Mutations in a minibinder designed against Actinomycetes YjbR

The starting design is a 91-residue minibinder that lays an extended N-terminal loop and its fourth helix against the YjbR protein.

Target: MAVIEDVRALGSQLERSYPVYVRGRLKFRVKQIVYVAFSLDEAVMGFAFPKQERGALVAGEPEKFRLPSDSDMRFNWVHAELAALDPTEARELVVDAWRMVVPQKVSRAYDLTHPGGPG

Starting design: DEFFYEENDIGLVFDEDEMYDFFDGLDDEEAREQLLDMFAALDDDEEEYQRAQQMSADDLMEVLFEAMQQRQQNVRNRWHNYLRRLRRRRQ

Folding the sequences together gives this model.
Amino acid sequence: MAVIEDVRALGSQLERSYPVYVRGRLKFRVKQIVYVAFSLDEAVMGFAFPKQERGALVAGEPEKFRLPSDSDMRFNWVHAELAALDPTEARELVVDAWRMVVPQKVSRAYDLTHPGGPG
Amino acid sequence: DEFFYEENDIGLVFDEDEMYDFFDGLDDEEAREQLLDMFAALDDDEEEYQRAQQMSADDLMEVLFEAMQQRQQNVRNRWHNYLRRLRRRRQ
């Protein structure tokens, strides 16, 4: 069972990433790009994910993943119920979302220093 | 309902049609500024950024679509393997 504390530190530890609160909601950004965000009650983690694949993700694990609201459907974005995830799964989702918003050499440099993944 | 994008947030990675609709709603200067910020996030090369500053918004969008396709493919490959590992469930 994952909680926001399992991934909070990644928002400042991943290269070029910084956390910000907007109207009480935690978001992780690179520049102005939001790649992870949390619901106000911190139960739901939204994260960047290829739009063409999110339907398969939700169908494969509907207890973990849901489509975003209609207003967010235009983005490469999907929601996870944090309580349905292991902490390791939650961290992997955050790192994979971050890879979409950084240069590939930054992503590769992370892999060289974290051969076992985010922990 | 739960929506996470604010007015000033740049949402990651549209399909092509949605990207044009989004930036068509901005004036040209706003569109270029957001596209350059996205390019700066995705490319660490100062010479490439200086070239991007001389490009039209349409050309910037094309370059960004190509950059995004590679990242999306990498993510799709990782998630394909994840789903294959989960396939050991019955049915």

Binder Phe4 rests on a strand surface that includes target Ala37, Phe38, Trp77 and His79, while binder Leu12 meets target Ile33, Met100 and Val101. On helix 4, binder Arg78 pairs with target Asp96, and binder Trp79 lies against target Phe49, Leu57 and Leu93. All structures and all effects on binding are computed predictions, not measurements.

Each mutant is built on and compared with the baseline, the best design up to that point. Residues belong to the binder unless assigned to the target.

1. p.Ala41Gly + p.Trp79Phe ranks worse and is dropped. The mutant cannot be placed reliably, so its contacts are unknown. In the baseline, Ala41 of helix 2 touches target Lys31 and Trp79 covers a hydrophobic patch. Both replacements are smaller and glycine favors helices less, so either could be responsible.

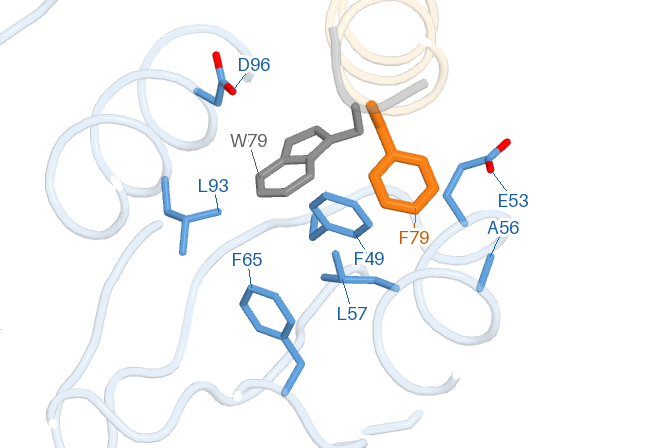
The p.Trp79Phe site with target Phe49, Leu57 and Leu93, showing the old side chain in gray, the new one in orange and target residues in blue. Each close-up shows one of several predicted models, with close polar atoms joined by dashes; some don't hold up in repeat predictions, and the text doesn't count them.

2. p.Phe4Gln + p.Asp37Glu + p.Arg78Glu gives a large predicted loss, with no dependable pose. Asp37 only grazes the target in the baseline, whereas Phe4 is extensively packed. Glu78 would also set a negative charge where arginine pairs with target Asp96, a plausible but unisolated cause.

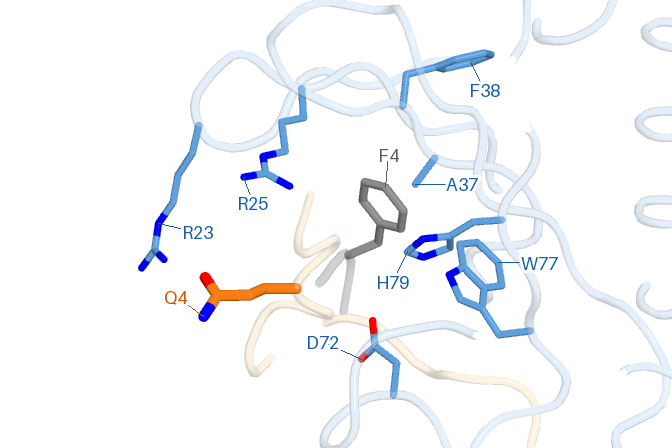
The p.Phe4Gln site with target Ala37, Phe38, Trp77 and His79.

3. p.Tyr5Phe + p.Val13Pro + p.Arg85Tyr ranks better and becomes the baseline. Phe5 gives up the tyrosine's hydrogen bond to the backbone of target Val34, but keeps its packing on target Val34, Phe75 and Trp77 and adds target Asp72. Pro13 makes a backbone hydrogen bond to target Asn76 and may stiffen the loop. Position 85 has no lasting contact either way.

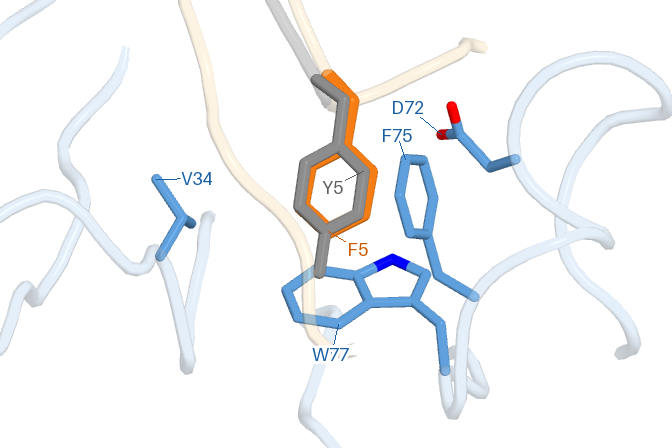
The p.Tyr5Phe site with target Val34, Asp72, Phe75 and Trp77.

4. p.Glu2Asp + p.Gln72Asp is inferior by the score. Position 2 remains marginal, and Asp72 in helix 4 touches target Pro50 as glutamine does. Ile10 loses its packing on target Ile33, but the contacts offer no clear explanation.

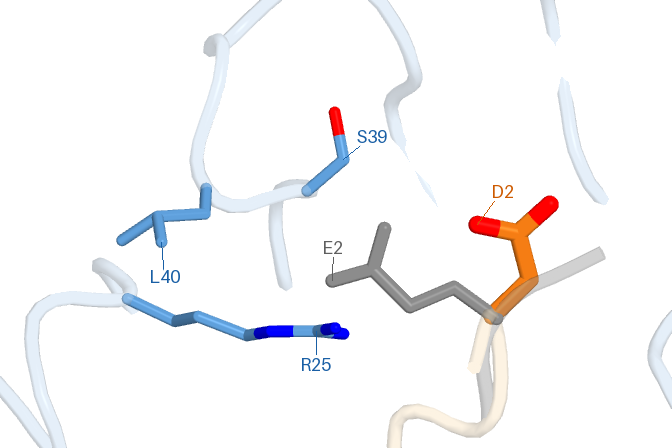
The p.Glu2Asp site with target Arg25, Ser39 and Leu40.

5. p.Gln70Arg + p.Arg78Trp ranks far worse, and its placement is uncertain. Gln70 merely brushes target Gln104 in the baseline. Tryptophan cannot reproduce the salt bridge from Arg78 to target Asp96, which makes position 78 the likelier source of the loss.

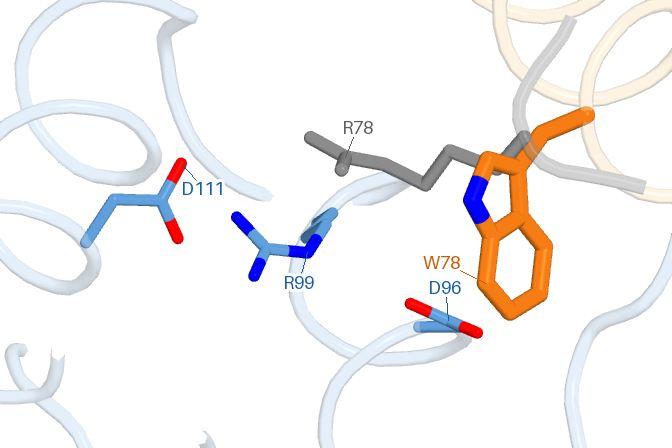
The p.Arg78Trp site with target Asp96, Arg99 and Asp111.

6. p.Phe4Asn + p.Arg78Trp brings another large predicted loss without a trustworthy pose. A small polar side chain replaces the packed ring at position 4. Because Arg78 is also removed, as in mutants 2 and 5, the result does not show that Phe4 is needed.

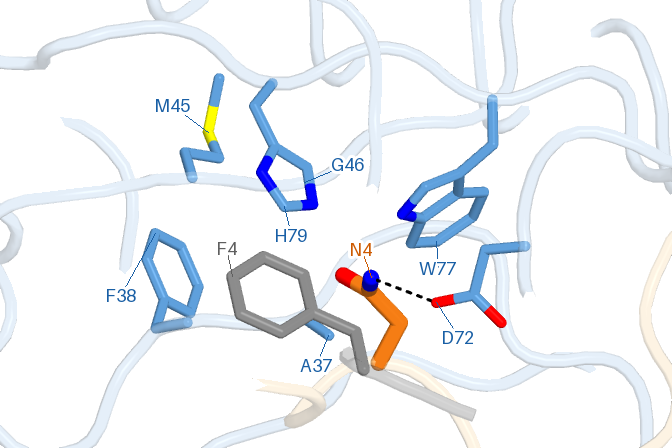
The p.Phe4Asn site with target Ala37, Phe38, Trp77 and His79.

7. p.Phe4Tyr + p.Leu12Tyr ranks level with the baseline and is not retained. Tyr4 stays on the strand surface but loses target Val44, Gly46 and Trp77. Tyr12 gives up target Ile33 and backbone bonding to target Asn76, and instead hydrogen-bonds to the backbone of target Met100. New backbone bonds from Ala40 and Ala41 to target Arg16 may compensate.

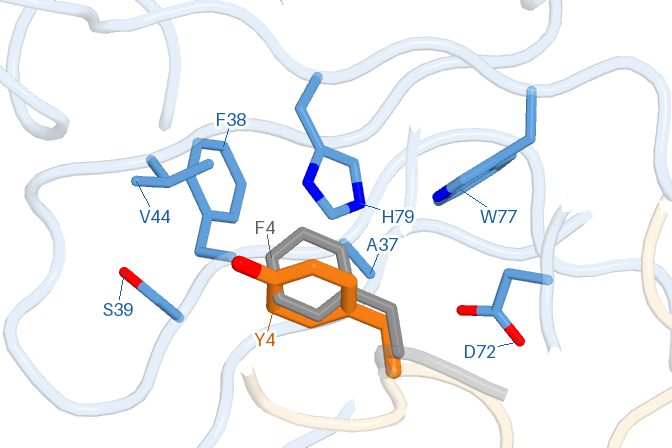
The p.Phe4Tyr site with target Ala37, Phe38, Ser39 and His79.

8. p.Arg76Tyr + p.Arg78His + p.Trp79Ile yields a predicted loss. Tyr76 still lies against target Glu53. His78 hydrogen-bonds to target Arg99 but lacks the salt bridge to target Asp96. Ile79 no longer reaches target Leu57 or Leu93 and cannot supply the indole's hydrogen bond to target Asp96. Helix 4 thus appears to lose both polar and hydrophobic anchoring.

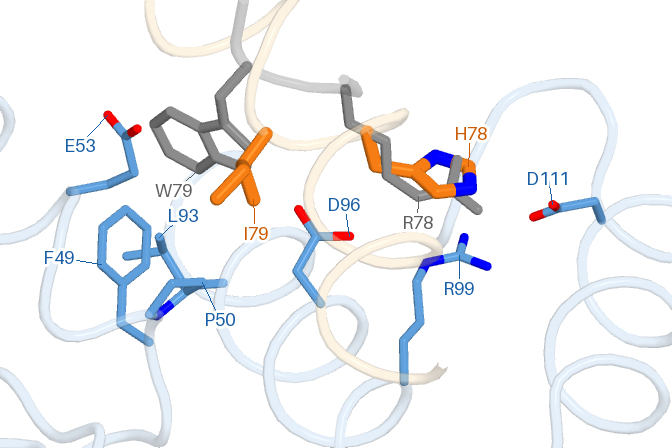
The p.Trp79Ile and p.Arg78His sites with target Phe49, Leu93, Asp96 and Arg99.

9. p.Asp9Glu + p.Gly11Gln + p.Arg87Trp leaves the ranking essentially unchanged and is set aside. In the loop, Glu9 preserves the salt bridges to target Lys27 and Arg29, and Gln11 adds packing on target Phe75. Trp87 forfeits a salt bridge to target Glu53. Phe3 also takes over target Ala37 and Phe38 from Phe4, suggesting that the loop can shift.

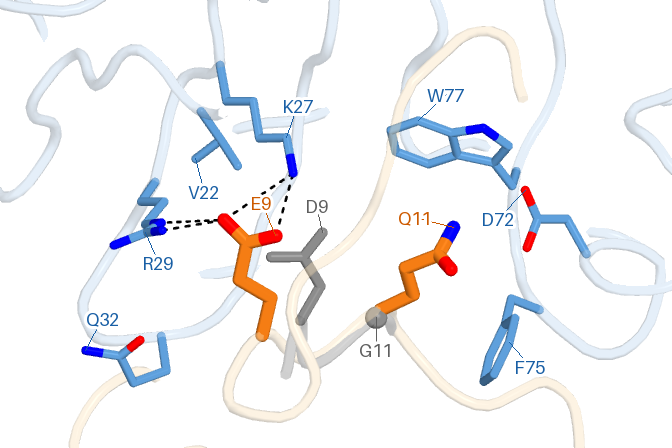
The p.Asp9Glu and p.Gly11Gln sites with target Lys27, Arg29 and Phe75.

10. p.Phe4Gly + p.Phe14Ala is far superior by the score and is carried forward. Gly4 makes almost none of the ring's contacts, but Asp1 now forms a salt bridge with target Arg25 and a hydrogen bond to the backbone of target Leu40. Ala14 keeps target Lys51, adds packing on target Arg74 and Phe75, and pairs backbone to backbone with that arginine. Removing bulk may let the loop settle better, although neither mutation is tested alone.

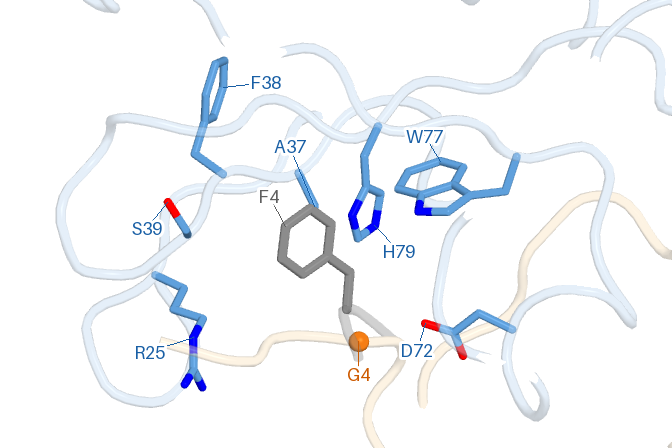
The p.Phe4Gly site with target Arg25, Ala37, Phe38 and Trp77.

11. p.Leu12Tyr + p.Gln34Ser ranks far worse. Tyr12 keeps its backbone pairing with target Asn76 but loses target Ile33, and Asp37 releases target Gln32. Position 34, in helix 2, has no persistent contact in either form. Since mutant 7 tolerates Tyr12, the cost may depend on the altered loop or arise from serine weakening the helix.

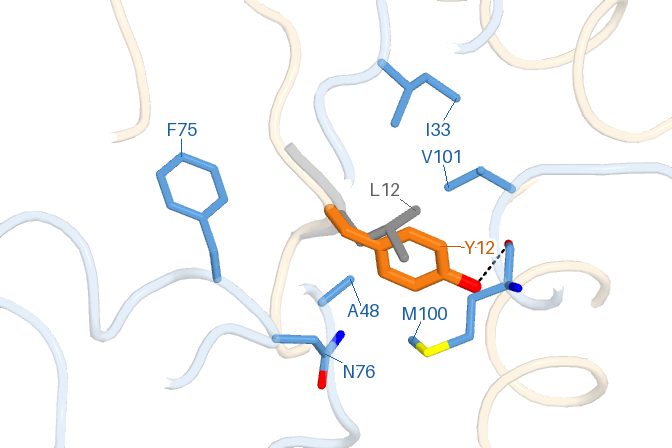
The p.Leu12Tyr site with target Ile33, Asn76, Met100 and Val101.

12. For p.Gln69Asn + p.Leu83Phe the result is a predicted loss. Position 69 gives up only a glancing contact with target Gln52. Phe83 trades target Leu57 for target Phe49, while Gln72 and Arg76 lose packing on target Met100 and Gln52, respectively. The larger ring may disturb the seating of helix 4.

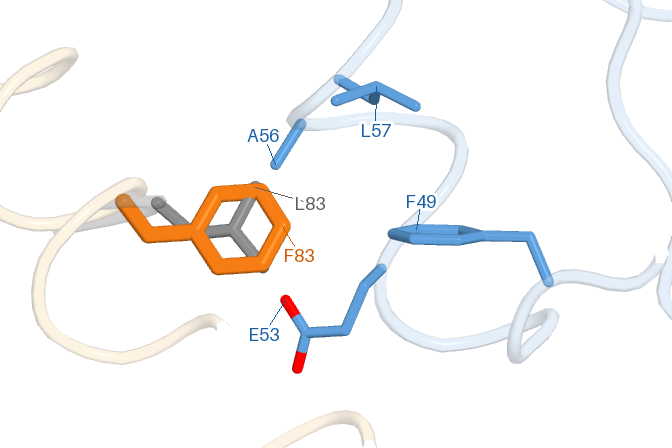
The p.Leu83Phe site with target Phe49, Glu53, Ala56 and Leu57.

13. p.Glu2Pro + p.Ala40Ser produces a predicted gain and becomes the baseline. Pro2 loses a backbone hydrogen bond to target Arg25, and Ser40 loses one to target Arg16, while Asp9 gains packing on target Lys27. These contacts do not account for the gain, though proline may help to order the N-terminus.

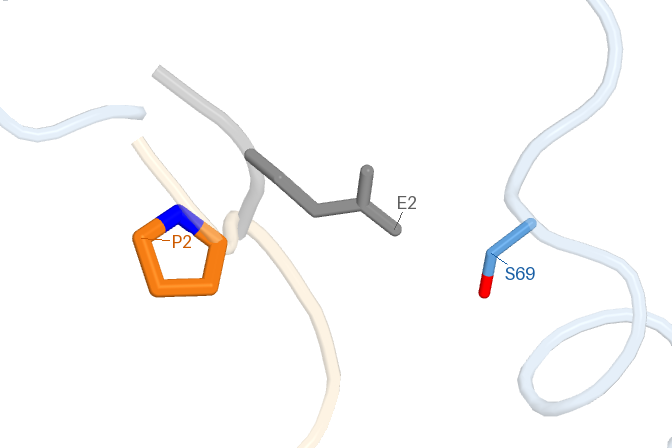
The p.Glu2Pro site with target Ser69.

14. p.Asn8Asp + p.Arg87Trp ties approximately with the baseline and is not adopted. Asp8 gains a salt bridge to target Arg23, and Trp87 again loses the one to target Glu53. The changes may cancel, or both may matter little.

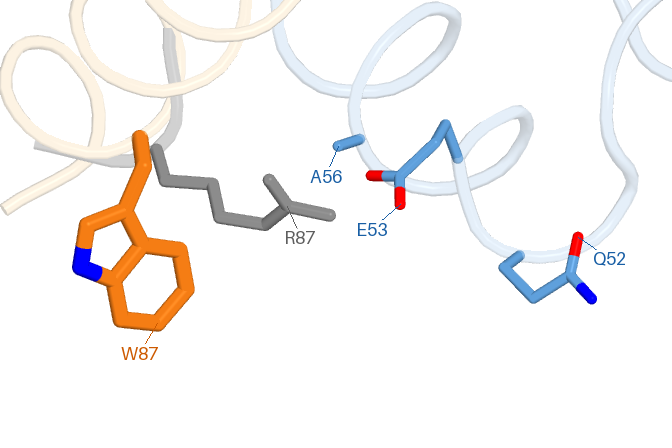
The p.Arg87Trp site with target Gln52, Glu53 and Ala56.

15. p.Asp1Tyr + p.Met38Ile + p.Asn74Gln is inferior by the score. Tyr1 holds no stable contact, abandoning target Arg25 and Leu40. Ile38 retains packing on target Ile33, but Gln74 loses the hydrogen bond to target Gln104. The missing polar contacts plausibly explain the decline.

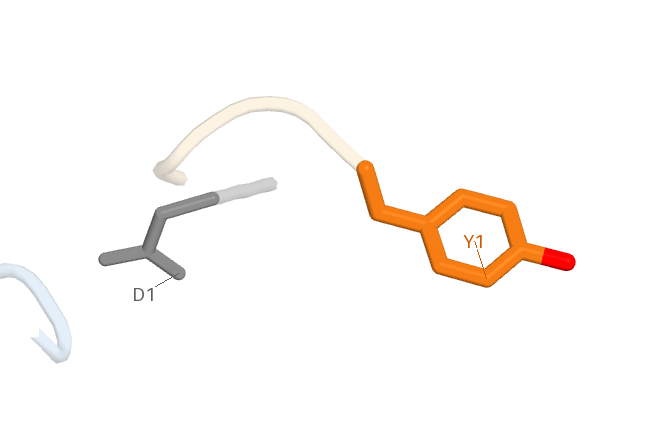
The p.Asp1Tyr site, with the old binder laid onto the new pose and no target residue near enough to draw.

16. p.Asp37Glu + p.Leu42Trp + p.Arg76Leu ranks worse. Glu37 loses the hydrogen bond to the backbone of target Gln32, and Leu76 keeps its packing but cannot form the salt bridge to target Glu53. Trp42 adds target Val102 and a hydrogen bond to the backbone of target Met100, apparently without making up the deficit.

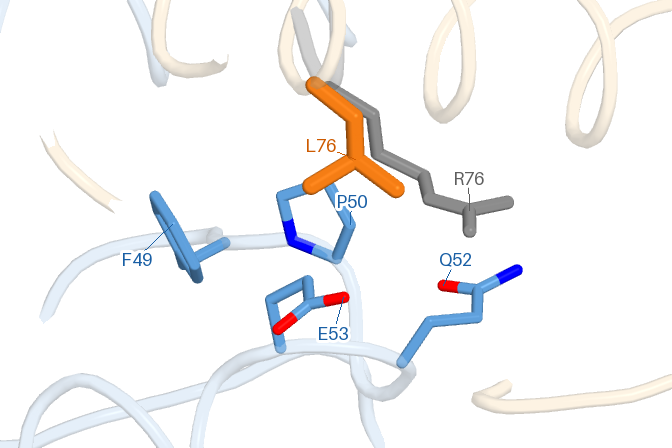
The p.Arg76Leu site with target Pro50, Gln52 and Glu53.

The best design is mutant 13, which accumulates the mutations of mutants 3, 10 and 13. It ranks far better than the start and has a confidently predicted interface, with Phe3 on much of the surface first occupied by Phe4.

Final design: DPFGFEENDIGLPADEDEMYDFFDGLDDEEAREQLLDMFSALDDDEEEYQRAQQMSADDLMEVLFEAMQQRQQNVRNRWHNYLRYLRRRRQ

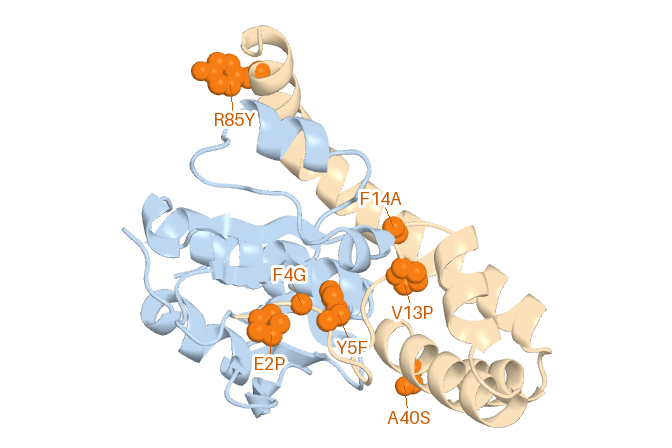
The final complex, with the target pale blue, the binder pale orange and side chains differing from the start shown as orange spheres.

Along the N-terminal loop, the predictions favor aromatic rings at positions 3 and 5 against the target's strands, small residues at 4 and 14, and prolines at 2 and 13, all judged in combination. Acidic residues at 1, 6 and 9 complement target Arg23, Arg25 and Lys27. Leucine is the safer choice at 12, beside target Ile33, Met100 and Val101.

On helix 4, the predictions favor Arg78 opposite target Asp96, Trp79 over the hydrophobic patch, Arg76 near target Glu53 and Leu83 against target Leu57. Every mutant replacing one of these ranks worse, though always alongside other mutations, whereas Arg87 appears more dispensable. The changes to avoid are removing the charge at 1, 76 or 78, shrinking the ring at 79 and adding bulk at 83.